Student: The target is the putative restriction-modification system control element Bcll, from Eubacteriales.

Target sequence: MVDTKLIGAVIQQLRQRKGISQEVLSGLAGLDRTHYSKIERGLRSPTIDTLFKIGSALQMPPHQILEEIEQELERRGSGGETQ

Starting minibinder sequence: HMSGAAAARLRAKVEAAQQEVRDEGKRRGWSDEDTEMAAEVVRKAVRAHPKKRVPSKRTMELFVELLEDS

Backbone model:
Amino acid sequence: MVDTKLIGAVIQQLRQRKGISQEVLSGLAGLDRTHYSKIERGLRSPTIDTLFKIGSALQMPPHQILEEIEQELERRGSGGETQ
Amino acid sequence: HMSGAAAARLRAKVEAAQQEVRDEGKRRGWSDEDTEMAAEVVRKAVRAHPKKRVPSKRTMELFVELLEDS
């Protein structure tokens, strides 16, 4: 299983970079606030449709969001360990 | 500024990458709608980074997570 917590963490980082709250982002994305909170917390995996909606709210096309997830996966999997 | 040959190679790369997604969607039983959304993501990724191999293995793993929910 791909790390759902990683996906949620990256989405949270992207939202925080834009400086908007979970309430504002979920409203812009047309998502239930509780459902969005679960995605960021890694309690639910977003569907690809939901990822498109989150991307619209962030003004990011979905391929850019996937690139951010892939980069974070690379960091944690290959070079992010603390010894 | 892109030559006609370079544009043709880019189109072929996009088509090949989208076909990889469609082939995987058939193997895994993804709906046509989900498969085409994934193919569109790949099209944009190839056009943004034409020299990078797309879809990567990690990209395909992410599609599995996004389309075959828990």

Tutor: Every structure and every effect on binding that we discuss is a computed prediction, not a measurement.

Student: The first trial makes the substitution A45E in the binder's second helix. What happens?

Tutor: Predicted binding is reduced. Binder Ala45 rests against target His63, and with glutamate there the binder cannot be placed reliably. A longer, charged side chain may not fit where a methyl group does. The starting design remains the reference, the best design so far, on which each new trial builds.

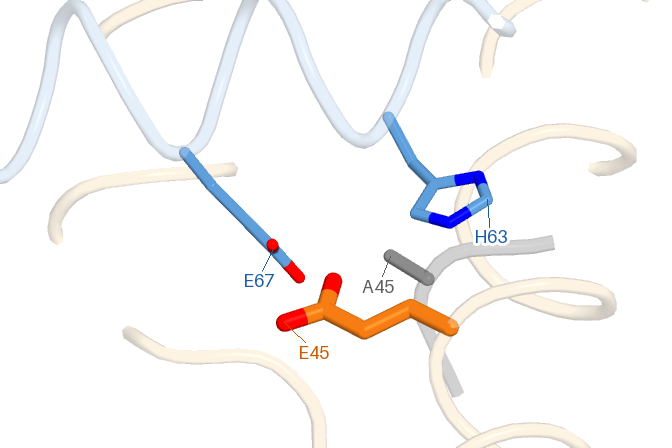
A45E beside target His63 and Glu67, with the old side chain in gray, the new one in orange and target residues in blue. Each close-up shows one of several predicted models, with close polar atoms joined by dashes; the description keeps to bonds found in a majority of the models.

Student: What about M37F in the second helix, together with E61V in the third?

Tutor: The pair underperforms in silico. Binder Met37 lies across target Ile48, Asp49 and Phe52, while binder Glu61 only grazes target Val2. The variant has no dependable bound structure. A rigid ring might fit less well than flexible methionine, but either substitution could be responsible.

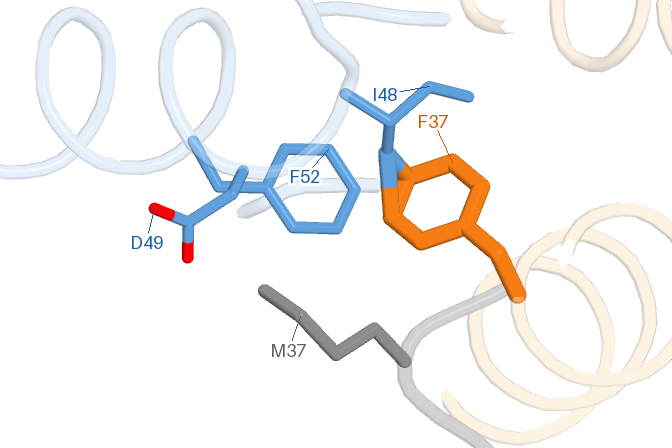
M37F with target Ile48, Asp49 and Phe52.

Student: And F63V, in the third helix?

Tutor: It is expected to hurt. Binder Phe63 reaches two hydrophobic target residues, Ile48 and Leu66. Valine is also hydrophobic but probably too short to span them, although the variant's placement is too uncertain to show this.

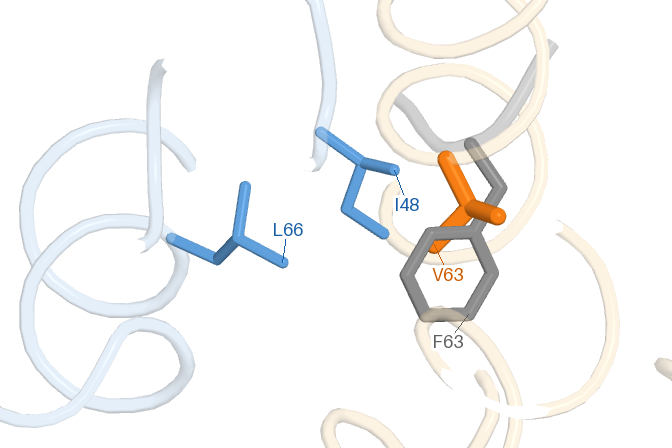
F63V with target Ile48 and Leu66.

Student: Suppose we combine H49R, in a binder loop, with L62I in the third helix.

Tutor: The modelled interaction gets weaker. Binder His49 forms a hydrogen bond with target Glu67, and binder Leu62 sits against target Val2, Ile69 and Glu70. No clear binding mode emerges with both replaced, and this trial alone cannot separate their effects.

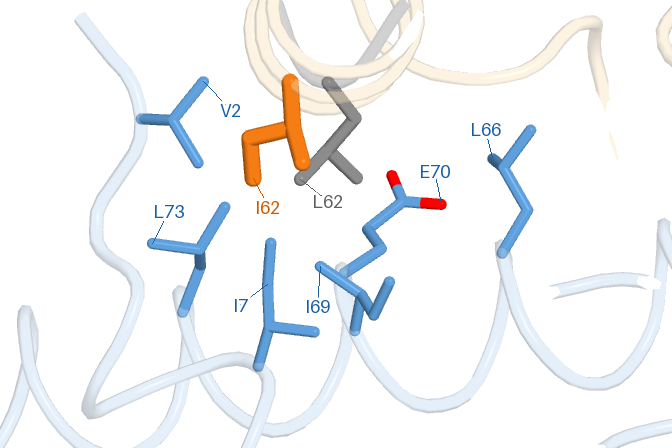
L62I among target Val2, Ile7, Leu66, Ile69, Glu70 and Leu73.

Student: How does H49K fare alongside R58N in the third helix?

Tutor: Predicted affinity decreases. Besides replacing the histidine that bonds to target Glu67, this removes binder Arg58, which lies along target Leu73 and makes a salt bridge with target Glu74. Neutral asparagine cannot form that charge pair. Either loss could matter, and the new contacts are unresolved.

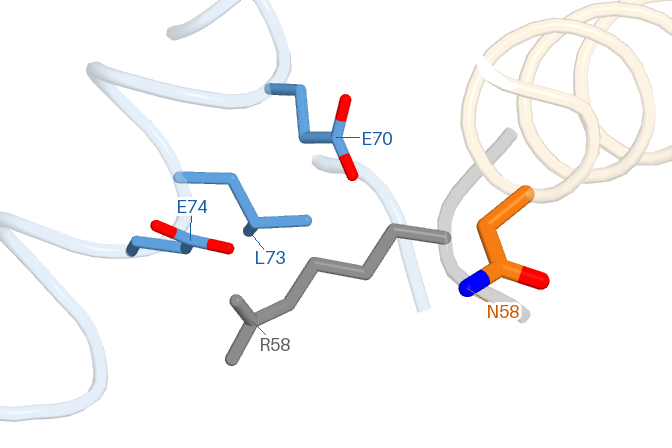
R58N near target Glu70, Leu73 and Glu74.

Student: What does L62I do by itself?

Tutor: Predicted binding is greatly improved, and this becomes the reference. Binder Ile62 keeps the contacts with target Val2 and Ile69 but trades target Glu70 for target Leu66, which binder Phe63 stops touching. Isoleucine branches closer to the backbone than leucine, and that shape seems to suit this hydrophobic patch. The result also points to H49R as the liability when the two were combined.

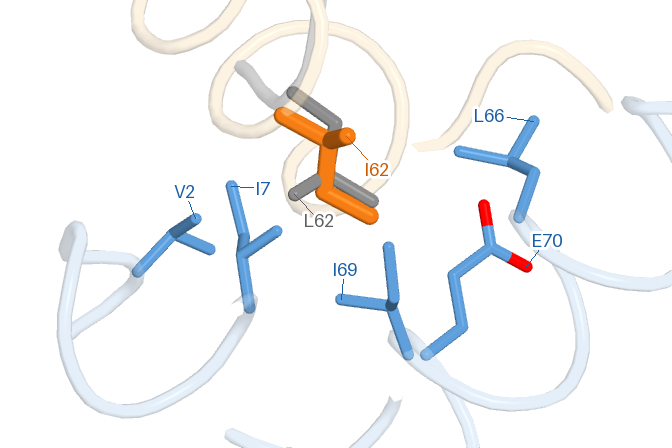
L62I with target Val2, Ile7, Leu66, Ile69 and Glu70.

Student: With binder Ile62 in place, what is the effect of E61R?

Tutor: It underperforms badly in silico. In the reference, binder Glu61 now leans on target Val2, whereas the arginine variant finds no convincing position on the target. The substitution reverses the charge and lengthens the side chain, but a contact with valine does not explain so large an effect.

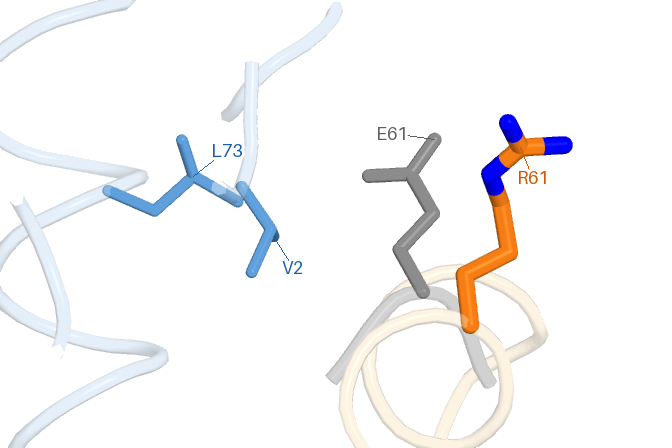
E61R near target Val2 and Leu73, with the variant overlaid on the earlier design's pose.

Student: Back in the second helix, what about V41M?

Tutor: Predicted binding is essentially unchanged, so valine stays. Binder Val41 touches target Phe52, Pro62, His63 and Leu66, and methionine exchanges His63 for target Ile48. Elsewhere, binder Thr59 gains a contact with target Leu66, while the binder's own Leu66 loses its packing against target Ile48. The gains and losses may simply cancel.

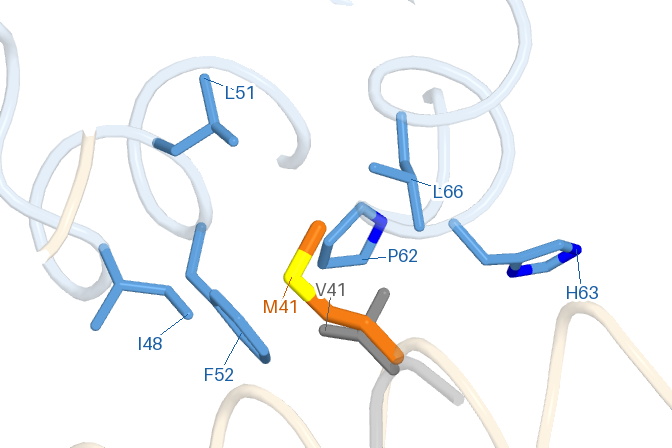
V41M among target Ile48, Leu51, Phe52, Pro62, His63 and Leu66.

Student: And M37I together with E61W?

Tutor: Predicted affinity decreases sharply. Binder Met37 on target Ile48, Asp49 and Phe52 gives way to a shorter, branched residue, and binder Glu61 on target Val2 to a bulky ring. There is no trustworthy model of the resulting complex, and the blame cannot be assigned to just one of them.

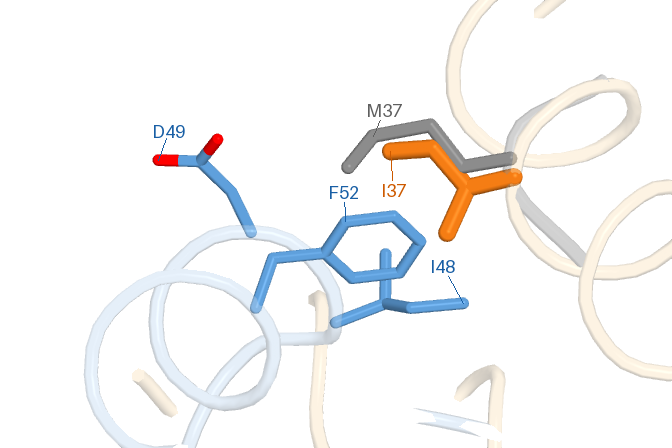
M37I superimposed on the earlier design's pose, with target Ile48, Asp49 and Phe52.

Student: What if only that methionine changes, as in M37Y?

Tutor: The modelled interaction gets much weaker. Methionine can bend to follow the surface formed by target Ile48, Asp49 and Phe52, while tyrosine brings a broad, stiff ring with a polar tip. Its contacts cannot be read with confidence, so poor fit is an inference. Still, this trial shows that binder position 37 is sensitive in its own right.

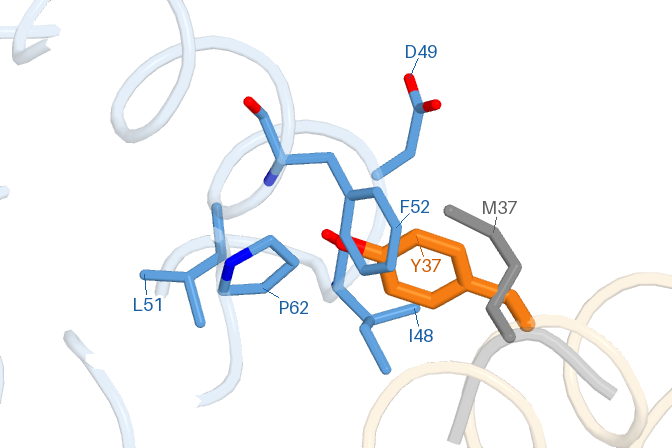
M37Y laid onto the earlier design's pose, with target Ile48, Asp49, Leu51, Phe52 and Pro62.

Student: How about H49K paired with E65D in the third helix?

Tutor: Together they are expected to hurt a great deal. Binder His49 both touches and hydrogen-bonds to target Glu67. Binder Glu65 lies against target Val2, Asp3 and Ile7, hydrogen-bonds to target Thr4, and bonds through its backbone to target Ser45. Aspartate has less reach, and lysine may not reproduce histidine's geometry, but the variant has no settled placement to distinguish these ideas.

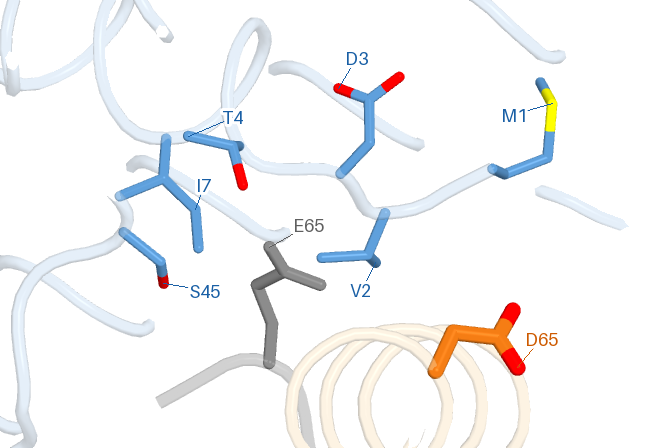
E65D overlaid on the earlier design's pose, with target Met1, Val2, Asp3, Thr4, Ile7 and Ser45.

Student: What comes of E65V with L67I, both in the third helix?

Tutor: This pair outperforms the reference in silico by a wide margin, and both are carried forward. Binder Val65 keeps target Val2 and Ile7 and the backbone hydrogen bond to target Ser45, while giving up target Asp3 and Thr4. Binder Ile67 touches target Ile48, as leucine did. Binder Asp34 also gains a contact with target Ile48, and binder Ser70 with target Ser45.

A compact hydrophobic residue may suit target Val2 and Ile7 better than a glutamate, which must shed water and sit near the target's acidic Asp3. However, neither substitution is tested alone, so the credit belongs to the pair.

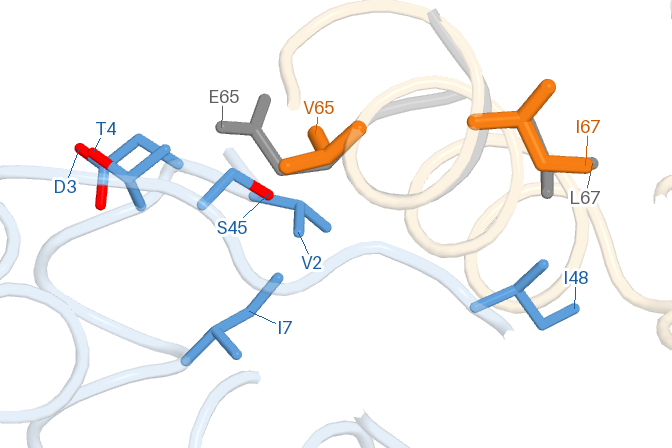
E65V and L67I with target Val2, Asp3, Thr4, Ile7, Ser45 and Ile48.

Student: Between those two lies binder Leu66. What does L66P do?

Tutor: Predicted binding is severely reduced. That leucine nestles against target Pro46 and Ile48, and its backbone hydrogen-bonds to the backbone of Ile48. Proline lacks an amide hydrogen and tends to distort helices, so it probably disturbs both the packing and the backbone alignment. The variant yields no reliable docked arrangement.

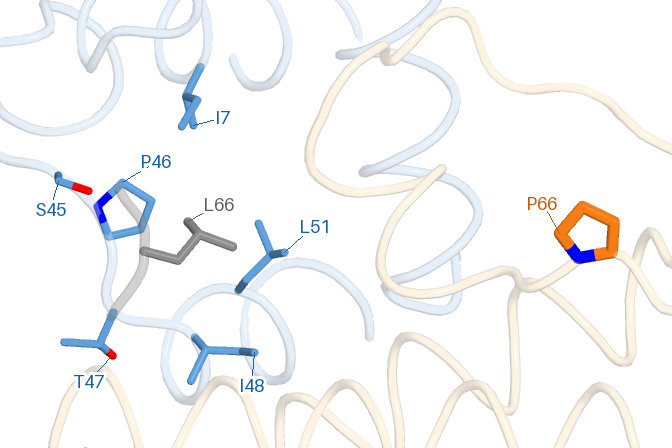
L66P placed on the earlier design's pose, with target Ile7, Ser45, Pro46, Thr47, Ile48 and Leu51.

Student: And R58T, near the start of that helix?

Tutor: Predicted affinity increases, making this the new reference. Going into this trial, binder Arg58 touches target Leu73 but no longer has its salt bridge to target Glu74. Threonine sits against target Glu70 instead, and binder Ser56, in the adjoining loop, gains a hydrogen bond to the same glutamate. The smaller residue may let this end of the helix settle around it.

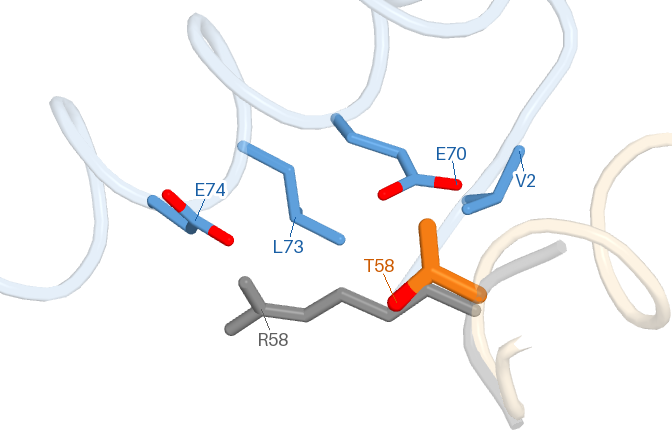
R58T with target Val2, Glu70, Leu73 and Glu74.

Student: What about S70Q, at the binder's tail?

Tutor: The modelled interaction stays about as strong, and serine is retained. Binder Ser70 touches target Ser45 and Thr47. Glutamine keeps only Thr47, while binder Val65 picks up target Asp3. The longer polar side chain appears to shuffle contacts without adding anything.

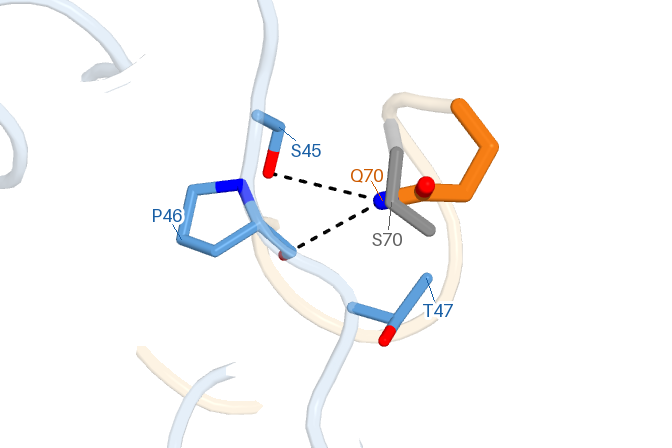
S70Q beside target Ser45, Pro46 and Thr47.

Student: How does K44G, in the second helix, compare?

Tutor: It performs about level with the reference in silico and is not kept. Binder Lys44 rests on target His63, which glycine scarcely reaches, while binder Val41 regains a contact with target Leu66. Either the lysine contributes little or that small shift compensates for it.

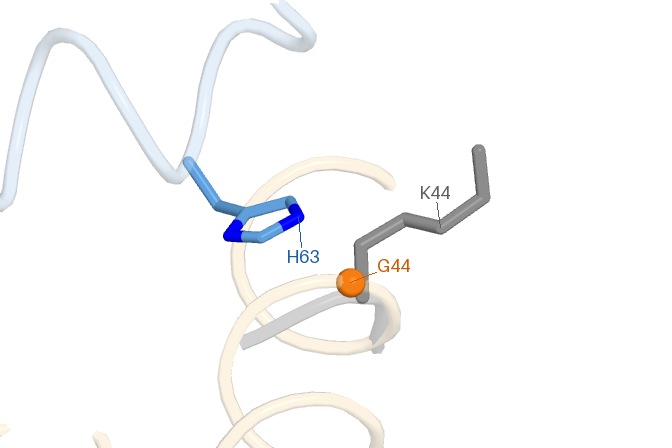
K44G next to target His63.

Student: And D34S, earlier in the same helix?

Tutor: Predicted affinity hardly moves, so the reference stands. Binder Asp34 touches target Ile48, and serine all but loses that contact. A charged group is a poor partner for a hydrophobic side chain, so there may be little to lose.

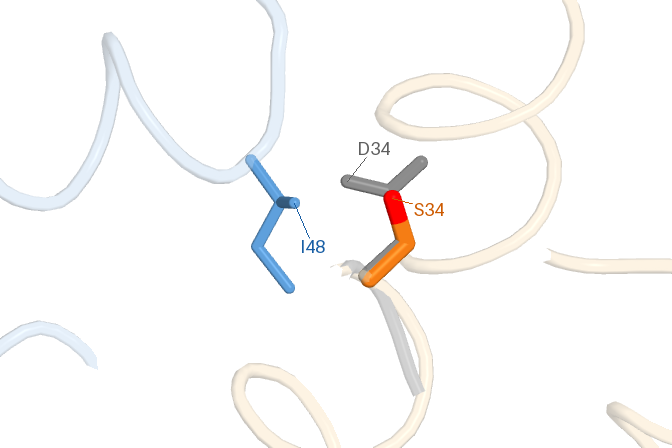
D34S next to target Ile48.

Student: One turn further along, what does A38M do?

Tutor: It is expected to hurt. Binder Ala38 only brushes target Ile48, and methionine makes fuller contact. However, binder Glu40 loses target Phe52, binder Phe63 loses target Ile48, and binder Leu66 loses its backbone hydrogen bond to that isoleucine. The added bulk seems to displace neighbours from a surface that is already well covered.

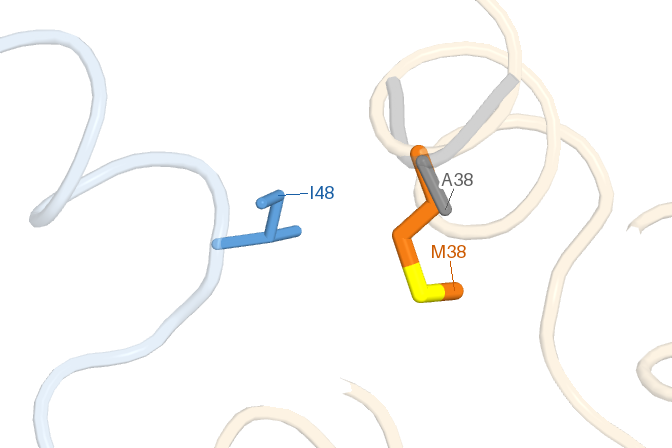
A38M next to target Ile48.

Student: Which design comes out best overall?

Tutor: The one carrying R58T, L62I, E65V and L67I, whose predicted binding is greatly improved over the start.

Final sequence: HMSGAAAARLRAKVEAAQQEVRDEGKRRGWSDEDTEMAAEVVRKAVRAHPKKRVPSKTTMEIFVVLIEDS

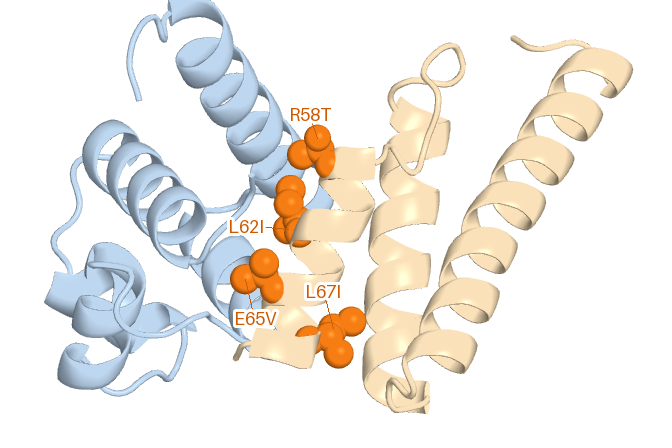
The whole final complex, with the target in pale blue, the binder in pale orange and side chains that differ from the start as orange spheres.

Student: So what does this target want from a binder?

Tutor: The predictions favor closely fitted hydrophobic side chains on the binder's second and third helices. Isoleucine at binder position 62 meets target Val2, Leu66 and Ile69. Binder Val65 and Ile67, favored as a pair, cover target Val2, Ile7 and Ile48. Around that same Ile48, the models prefer a flexible methionine at binder position 37, a small alanine at 38, a large phenylalanine at 63, and leucine at 66 with its backbone hydrogen bond intact.

At the target's acidic edge they favor modest polar residues: binder Ser56, Thr58 and Thr59 around target Glu70, and probably binder His49 at target Glu67, though that histidine is only ever replaced alongside another residue. Binder positions 34, 41, 44 and 70 tolerate the substitutions tried, with no predicted gain.

On the binder, the predictions argue against tyrosine at 37, extra bulk at 38, glutamate at 45, arginine at 61, a short side chain at 63 and proline at 66. Overall, they favor a side chain that fits its patch and leaves its neighbours in place over one that is merely larger.